The target is a corrinoid adenosyltransferase from Micrococcales.

Target sequence: MNELGYTHSGDSGQTDFGGHGTIPKTDVRVVAYAECDAANASIAVTLAGGALPPQLVATLVSVQNDLFDLATDLSIPFNSPTPAKARIIPGHTERIERAIEHFEQEAGDLSGMLLPGGTLAGALLYQARSVVRRAEVAIWRAVEEHPDTVNIECARYMNRVSGLLFVMARGANAEHGDVLWVPESSVSMPAEPVEETGGESH

Starting nanobody, numbered sequentially along the chain: QVQLVESGGGLVQAGGSLRLSCAASRSDVTLSVMGWYRQAPGKQRELVADILSSGTKIYADSVKGRFTIARDNAKNTAYLQMNSLKPEDTAVYYCNADEVEKEWGGLWGQGTQVTVSS

In silico complex, binder last:
Amino acid sequence: MNELGYTHSGDSGQTDFGGHGTIPKTDVRVVAYAECDAANASIAVTLAGGALPPQLVATLVSVQNDLFDLATDLSIPFNSPTPAKARIIPGHTERIERAIEHFEQEAGDLSGMLLPGGTLAGALLYQARSVVRRAEVAIWRAVEEHPDTVNIECARYMNRVSGLLFVMARGANAEHGDVLWVPESSVSMPAEPVEETGGESH
Amino acid sequence: QVQLVESGGGLVQAGGSLRLSCAASRSDVTLSVMGWYRQAPGKQRELVADILSSGTKIYADSVKGRFTIARDNAKNTAYLQMNSLKPEDTAVYYCNADEVEKEWGGLWGQGTQVTVSS
């Protein structure tokens, strides 16, 4: 077994998944692990491209470290008698809840459903949130199927990270303004009047 | 806004029982997971029990066999039956639930004190 706990077992569709043993690559726990990795990478892209204020950078880097702890936690049966190198505990989740409260003060009142977008920083934060939400769903499925061996706090932690990214994205767009969803706007708008402003048309 | 309200805490002798209740202030919201956490002085908050909307129950090892969690989805209420209480069960018990239709969950009660005397 190599130092990473994976084997090159050929084309059987199996993987060595830490303390859970050799299991199918399609196992919900393997999927959750992979989605956590994708979420961490999406935050990395946001950090690299977003030109974020130092306080957001510090918080997001701490989340990246927590996501590595979370991935480790997923690979070690929660009922293992051997102490894990890392576990997500309620203190991790509580720290994110406090961060949400802190950054929420930067966002204005919300008057409707929002389209993701805005500034580059805002768009990247919304995109990272989408990846985090997908990871959260995968972790909840793993908890449902393996309630004795998958740590439910991993799912709660990921849920709160999605909230954090939402409030950060709104804060990043404070001067740009939020773009509200308007149901059926593309098919319920009146015909546009013809205007003489230079002769271009589509 | 939805609030969670705990009740049923108090002082009890070791070996005794208590039943905690946690009711959401509104019945027209959907809650996905409901559960109980506890925090003793100087310690971190820890999971006691969770119950998912599917009926799946999760217990901390320290309470398995002694505590039973249940929920009434029609009333948005969770119950924690605590039997064979020990002094180490002394803590503030917090109800927690996630609201399905919010951008994130994270509803917490204000906590109820449980004190188990030796």
């Amino acid at each position: 077994m190599n130092e990473l706990g994976y084997t090159h077992s050929g084309d059987s569709g199996q993987t060595d998944f830490g303390g859970h043993g050799t299991i199918p690559k399609t196992d919900v726990r393997v999927v959750a692990y992979a989605e956590c990795d994708a979420a961490n990478a999406s935050i990395a892209v946001t950090l690299a491209g977003g030109a974020l204020p130092p306080q957001l950078v510090a918080t997001l880097v701490s989340v990246q470290n927590d996501l590595f702890d979370l991935a480790t936690d997923l690979s070690i049966p929660f009922n293992s008698p051997t102490p894990a190198k890392a576990r997500i505990i309620p203190g991790h989740t509580e720290r994110i809840e406090r961060a949400i409260e802190h950054f929420e003060q930067e966002a204005g009142d919300l008057s409707g459903m929002l389209l993701p977008g805005g500034t580059l920083a805002g768009a990247l934060l919304y995109q990272a949130r989408s990846v985090v939400r997908r990871a959260e769903v995968a972790i909840w499925r793993a908890v449902e199927e393996h309630p004795d061996t998958v740590n439910i706090e991993c799912a709660r932690y990921m849920n709160r990270v999605s909230g954090l990214l939402f409030v950060m994205a709104r804060g990043a767009n404070a001067e740009h303004g939020d773009v509200l969803w308007v149901p059926e706007s593309s098919v319920s708008m009146p015909a546009e009047p013809v205007e003489e402003t230079g002769g271009e048309s589509h | 806004q939805v609030q969670l309200v705990e009740s049923g805490g108090g002082l009890v002798q070791a070996g005794g029982s208590l039943r905690l209740s946690c009711a959401a202030s509104r019945s027209d919201v959907t809650l996905s997971v409901m559960g109980w956490y506890r925090q003793a002085p100087g310690k971190q908050r820890e999971l006691v029990a969770d119950i998912l909307s599917s009926g799946t129950k999760i217990y901390a090892d320290s309470v398995k066999g002694r505590f039973t969690i249940a929920r009434d989805n029609a009333k948005n209420t969770a119950y924690l039956q605590m039997n064979s209480l020990k002094p180490e069960d002394t803590a503030v018990y917090y109800c927690n639930a996630d609201e399905v239709e919010k951008e994130w969950g994270g509803l917490w009660g204000q906590g109820t004190q449980v004190t188990v005397s030796s």

Every structure and binding outcome here is computed rather than measured.

In the starting binder, Ser32 in CDR1 has no steady contact, Thr56 in CDR2 rests on target Pro147, and Asp98 in CDR3 forms a salt bridge with target Arg160. Would S32K+T56V+D98E strengthen the grip?

Yes, the predicted gain is large, and this candidate becomes the running best. Lys32 lies against the target's Trp140 and pairs with its Glu144, while Val56 keeps the proline contact. Glu98 retains target Arg160 and adds Arg156, Asn159 and Trp140. Longer charged side chains probably reach partners the short ones miss, though no mutation is tested alone.

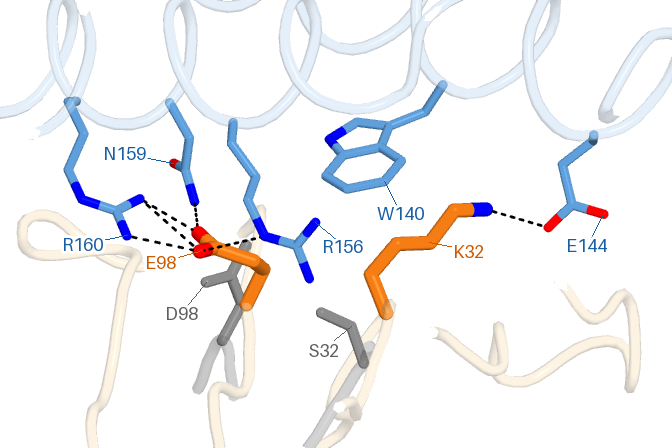
D98E and S32K near target Trp140, Glu144, Arg156, Asn159 and Arg160, with old side chains gray, new ones orange and target residues blue. Only one of the repeated predictions is pictured each time, with dashes for its possible hydrogen bonds; the description keeps to bonds found in a majority of the models.

Binder Lys32 holds target Trp140 and Glu144, and in CDR3, Val100 touches target Trp140 and Arg133 while Glu103 lies against target Met113 and Phe166. Should I worry that K32S+V100L+E103D might wreck binding?

Yes, binding is predicted to worsen sharply. Ser32 and Leu100 make no steady contact. Asp103 gains a salt bridge to target Arg129, which apparently cannot offset the lost hold around Trp140 and Glu144.

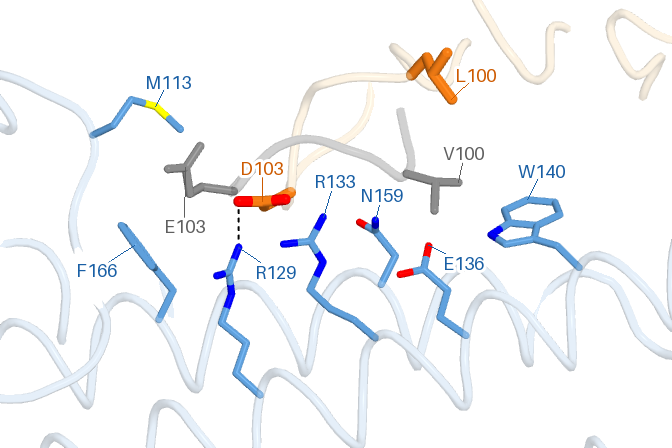
E103D and V100L with target Met113, Arg129, Arg133, Trp140 and Phe166.

In CDR2, Leu52 rests on target Glu144 and Ile58 on target Pro147 and Ile152, while Gly105 in CDR3 only grazes target Asn159. Would L52E+I58H+G105S make a stronger or a weaker candidate?

Much weaker, by prediction. The binder cannot be placed reliably, so there are no new contacts to read. An acid beside Glu144 and a polar ring on a hydrophobic patch are plausible liabilities.

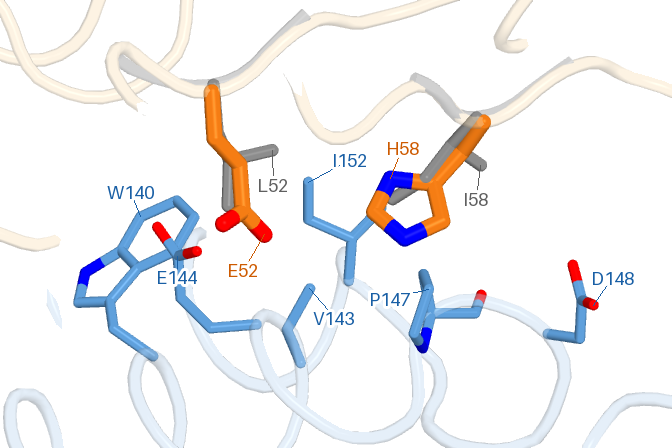
L52E and I58H overlaid on the earlier pose, near target Glu144, Pro147 and Ile152.

The binder's Lys32 and Val33 both lean on target Trp140, the lysine also pairs with target Glu144, and Gly105 brushes target Asn159. After K32H+V33F+G105M, does the binder bind more or less avidly?

Far less avidly, the prediction suggests, and its position becomes uncertain. Histidine is shorter than lysine and mostly uncharged, and the bulk added at 33 and 105 may not fit.

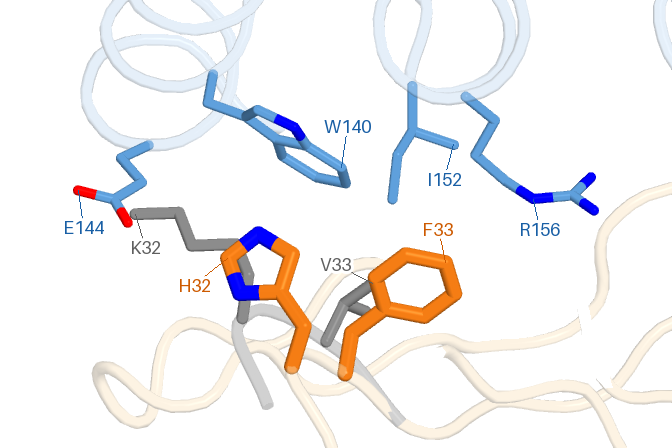
V33F and K32H with target Trp140, Glu144, Ile152 and Arg156.

Asp50 in CDR2 pairs with target Arg156 and touches Ile152. Binder Ile58 covers target Pro147 and Ile152, and binder Glu103 meets target Met113 and Phe166. Would D50E+I58E+E103I tighten the grip?

No, the predicted grip is far weaker, and no dependable arrangement emerges. Putting a charge on the nonpolar patch under position 58 is a likely cost, but the other mutations may contribute.

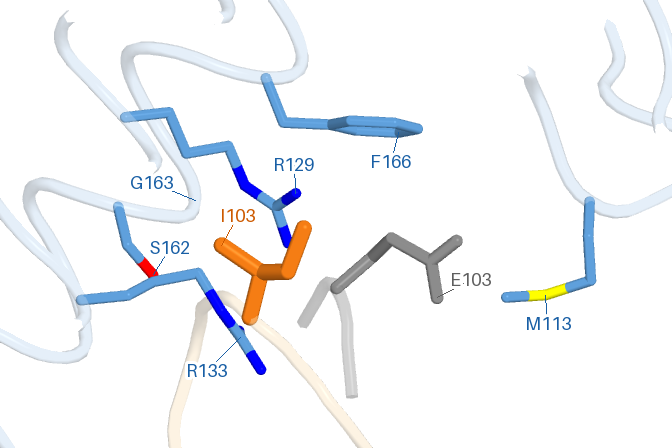
E103I overlaid on the earlier pose, near target Met113, Arg129, Arg133 and Phe166.

Binder Asp50 contacts target Arg156 and Ile152. In CDR3, Glu99 hydrogen-bonds through its backbone to target Asn159, and Trp104 has no steady partner. Is there reason to fear D50S+E99L+W104E?

No, it is expected to enhance binding, and the candidate becomes the running best. Glu104 forms salt bridges with target Arg129 and Arg133 and a hydrogen bond with Ser162. Leu99 keeps the backbone bond, and binder Gly105 gains one to the same asparagine. Ser50 gives up the Arg156 pairing, but placing an acid in a basic patch probably outweighs that.

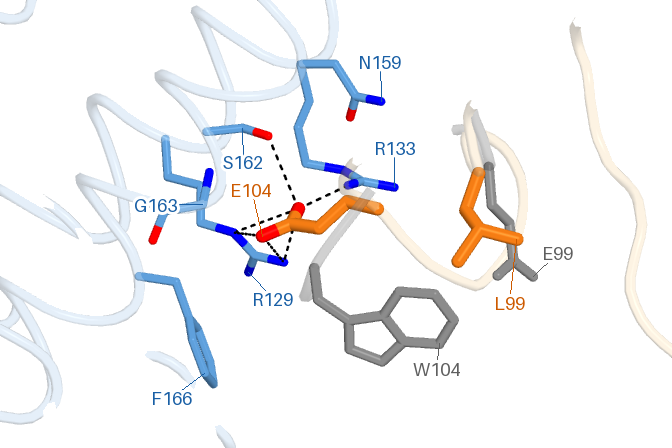
W104E and E99L with target Arg129, Arg133, Asn159 and Ser162.

Along CDR2, Ser50 skims target Ile152, Val56 sits on target Pro147, and Ile58 touches both. Would S50A+V56E+I58Y be a stronger or a weaker candidate?

The prediction is much weaker, with no trustworthy placement. The small hydrophobic patch may suit neither a charge at 56 nor a large ring at 58.

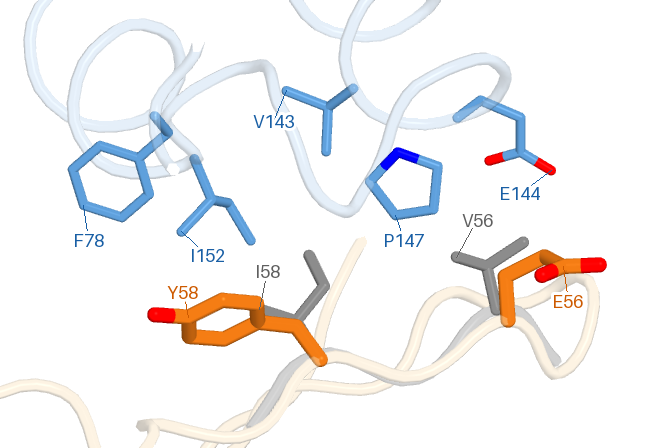
I58Y and V56E overlaid on the earlier pose, near target Val143, Pro147 and Ile152.

The backbones of binder Leu99 and Val100 bond to target Asn159 and Arg133 respectively, and Val100 also touches target Trp140. Binder Glu104 holds target Arg129, Arg133 and Ser162. Does L99Q+V100D+E104K bind more or less avidly?

Less avidly, as modelled. Asp100 pairs with target Arg133, but Gln99 barely reaches Asn159, and Lys104 only grazes the target's Arg160 and its own Glu104. Binder Lys32 also loses its salt bridge. The arginine patch probably repels a positive side chain.

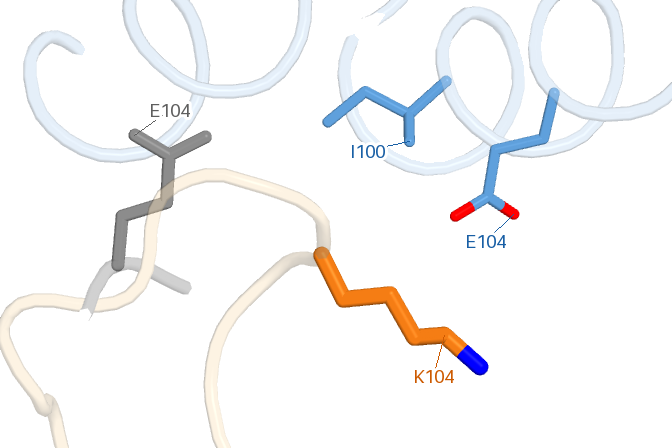
E104K with target Ile100 and Glu104, the earlier binder overlaid on the new pose.

Binder Lys32 and Val33 rest on target Trp140, with Lys32 also paired to target Glu144, and the Leu99 backbone bonds to target Asn159. Would K32I+V33P+L99S strengthen the hold?

No, the computed hold weakens greatly, leaving the binding geometry unresolved. Isoleucine cannot make the salt bridge, and proline may distort the neighboring backbone.

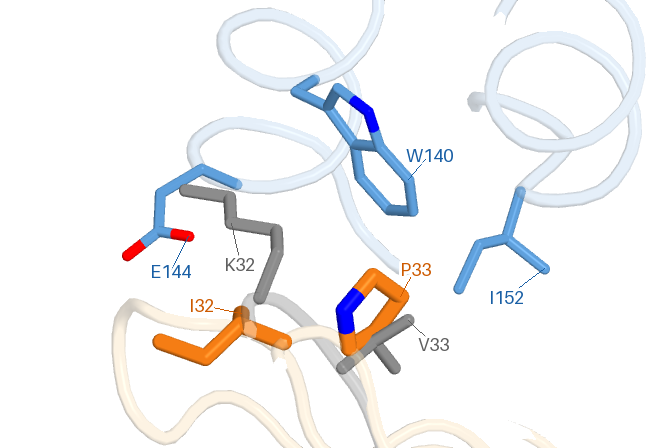
V33P and K32I overlaid on the earlier pose, near target Trp140, Glu144 and Ile152.

In CDR2, Ser50 lightly touches target Ile152, Ser54 hydrogen-bonds to target Glu144, and Ile58 covers target Pro147 and Ile152. Should S50G+S54T+I58V worry me?

Yes, binding is predicted to worsen. Gly50 loses contact, Thr54 loses the hydrogen bond, and Val58 scarcely reaches its partners. These modest changes seem to add up to a looser fit.

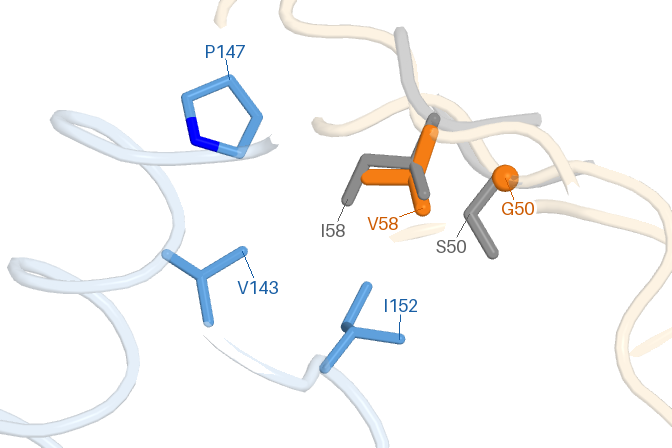
I58V and S50G with target Val143, Pro147 and Ile152.

Binder Glu98 pairs with target Arg156 and Arg160, Leu99 bonds to target Asn159, and Glu104 pairs with target Arg129 and Arg133. Is E98L+L99M+E104W a stronger or a weaker candidate?

Far weaker, according to the prediction. Leu98 touches target Trp140 and Asn159, Trp104 lies on target Gly163 and Phe166, and Met99 has no steady contact. Binder Glu103 takes over Arg129 and Arg133, but Lys32 loses its salt bridge. Nonpolar contact appears a poor substitute for the lost charge pairs.

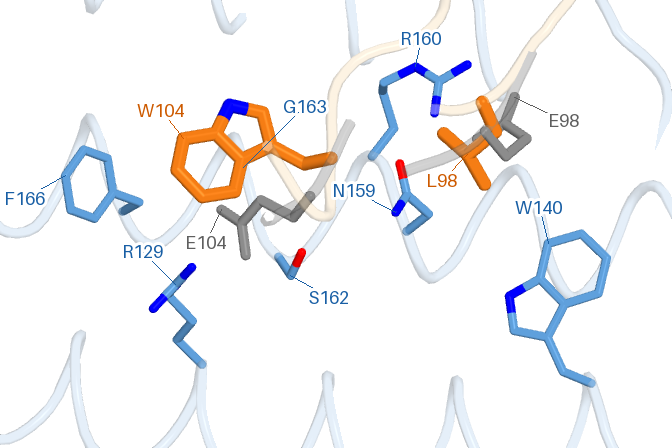
E104W and E98L with target Arg129, Trp140, Asn159, Arg160 and Phe166.

Binder Ile58 lies on target Pro147 and Ile152, Glu104 holds target Arg129, Arg133 and Ser162, and the Gly105 backbone bonds to target Asn159. After I58M+E104S+G105Y, is binding more or less avid?

It is modelled as much less avid. Met58 keeps its partners and adds target Val143, and Ser104 hydrogen-bonds to target Arg133, Asn159 and Ser162. However, the salt bridges at 104 and the backbone bond at 105 are gone, which likely explains the drop.

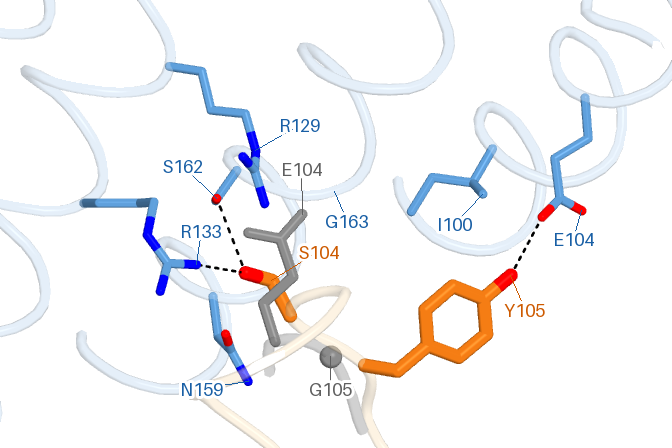
E104S and G105Y with target Arg129, Arg133, Asn159 and Ser162.

Val33 in CDR1 leans on target Trp140, and Lys102 in CDR3 has no steady contact. Would V33A+K102P strengthen the grip?

Yes, the predicted grip strengthens, and this becomes the running best. Ala33 still touches Trp140, and Pro102 makes no steady contact. Binder Leu52 now meets Trp140 as Val100 leaves it, and binder Glu101 pairs with target Arg133. The effect looks indirect: alanine may allow a closer fit, and proline may stiffen CDR3.

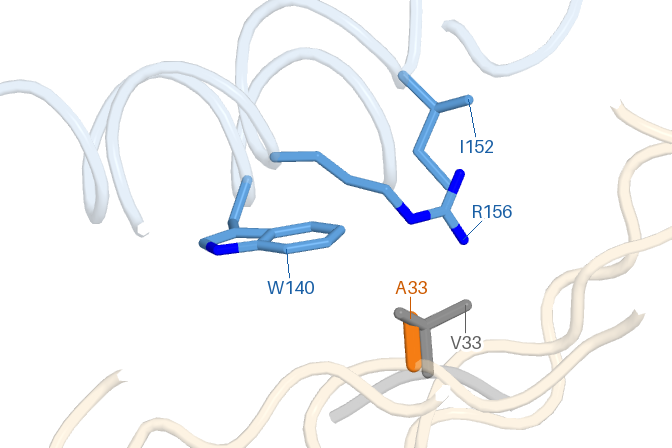
V33A with target Trp140, Ile152 and Arg156.

Binder Lys32 and Leu52 both contact target Trp140 and Glu144, and Gly105 bonds to target Asn159. Should I be nervous about K32R+L52R+G105D?

Yes, predicted binding falls steeply, and no credible complex emerges. Although arginine complements Glu144 in charge, both new arginines may crowd the space beside Trp140, and position 105 may have no room for a side chain.

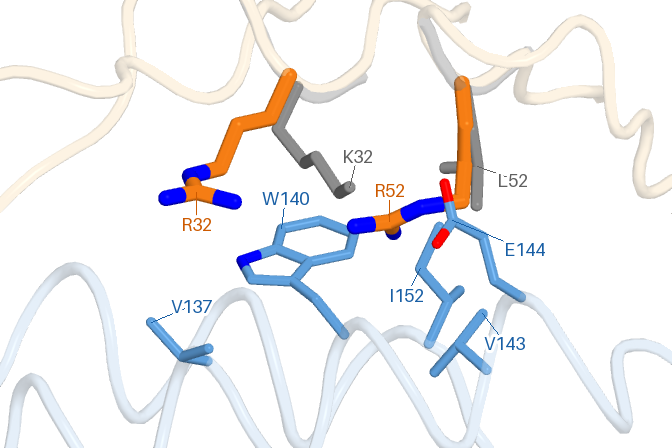
L52R and K32R overlaid on the earlier pose, near target Trp140, Val143 and Glu144.

Binder Ser54 hydrogen-bonds to target Glu144, Glu98 pairs with target Arg156 and Arg160, and Glu104 with target Arg129 and Arg133. Would S54R+E98Q+E104Y be a stronger or a weaker candidate?

It is predicted to be far weaker. Arg54 hardly touches Glu144, and Tyr104 finds no steady partner. Gln98 keeps its packing and hydrogen-bonds to Arg160 but forms no salt bridge, suggesting that charge matters here as well as shape.

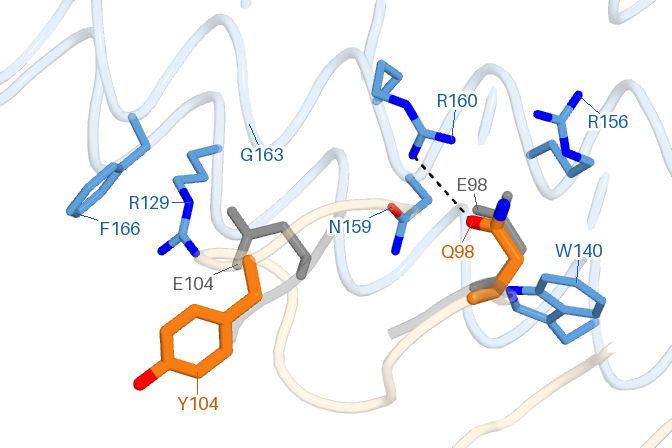
E98Q and E104Y with target Arg129, Trp140, Arg156, Asn159 and Arg160.

The best design overall carries S32K+V33A+D50S+T56V+D98E+E99L+K102P+W104E and is predicted to bind far better than the start, with a confidently modelled interface.

Final sequence: QVQLVESGGGLVQAGGSLRLSCAASRSDVTLKAMGWYRQAPGKQRELVASILSSGVKIYADSVKGRFTIARDNAKNTAYLQMNSLKPEDTAVYYCNAELVEPEEGGLWGQGTQVTVSS

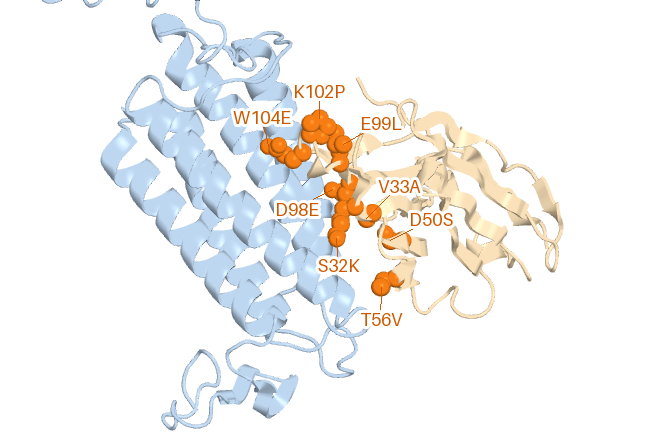
The final complex, with the target pale blue, the binder pale orange and side chains that differ from the start as orange spheres.

What does this target want from a binder?

The predictions favor acids facing its helical arginines: binder Glu98 for target Arg156 and Arg160, and binder Glu101 and Glu104 for target Arg133, with Glu104 also reaching Arg129. Around target Trp140 and Glu144, they favor the binder's Lys32, a small residue at 33, Leu52 and a hydrogen-bonding Ser54. Target Pro147 and Ile152 suit moderately sized hydrophobic side chains such as Val56 and Ile58.

The binder's backbone contributes at 99, 100 and 105, and proline is welcome at 102 alongside Ala33. Binder Tyr37, Asn96 and Trp108, never varied, add hydrogen bonds to target Glu153, Arg156 and Glu97.

The predictions disfavor removing the negative charge at binder positions 98 or 104, replacing Lys32 or Gly105, and putting charges at 52, 56 or 58. Because mutations always come in groups, these preferences are inferred from patterns across candidates.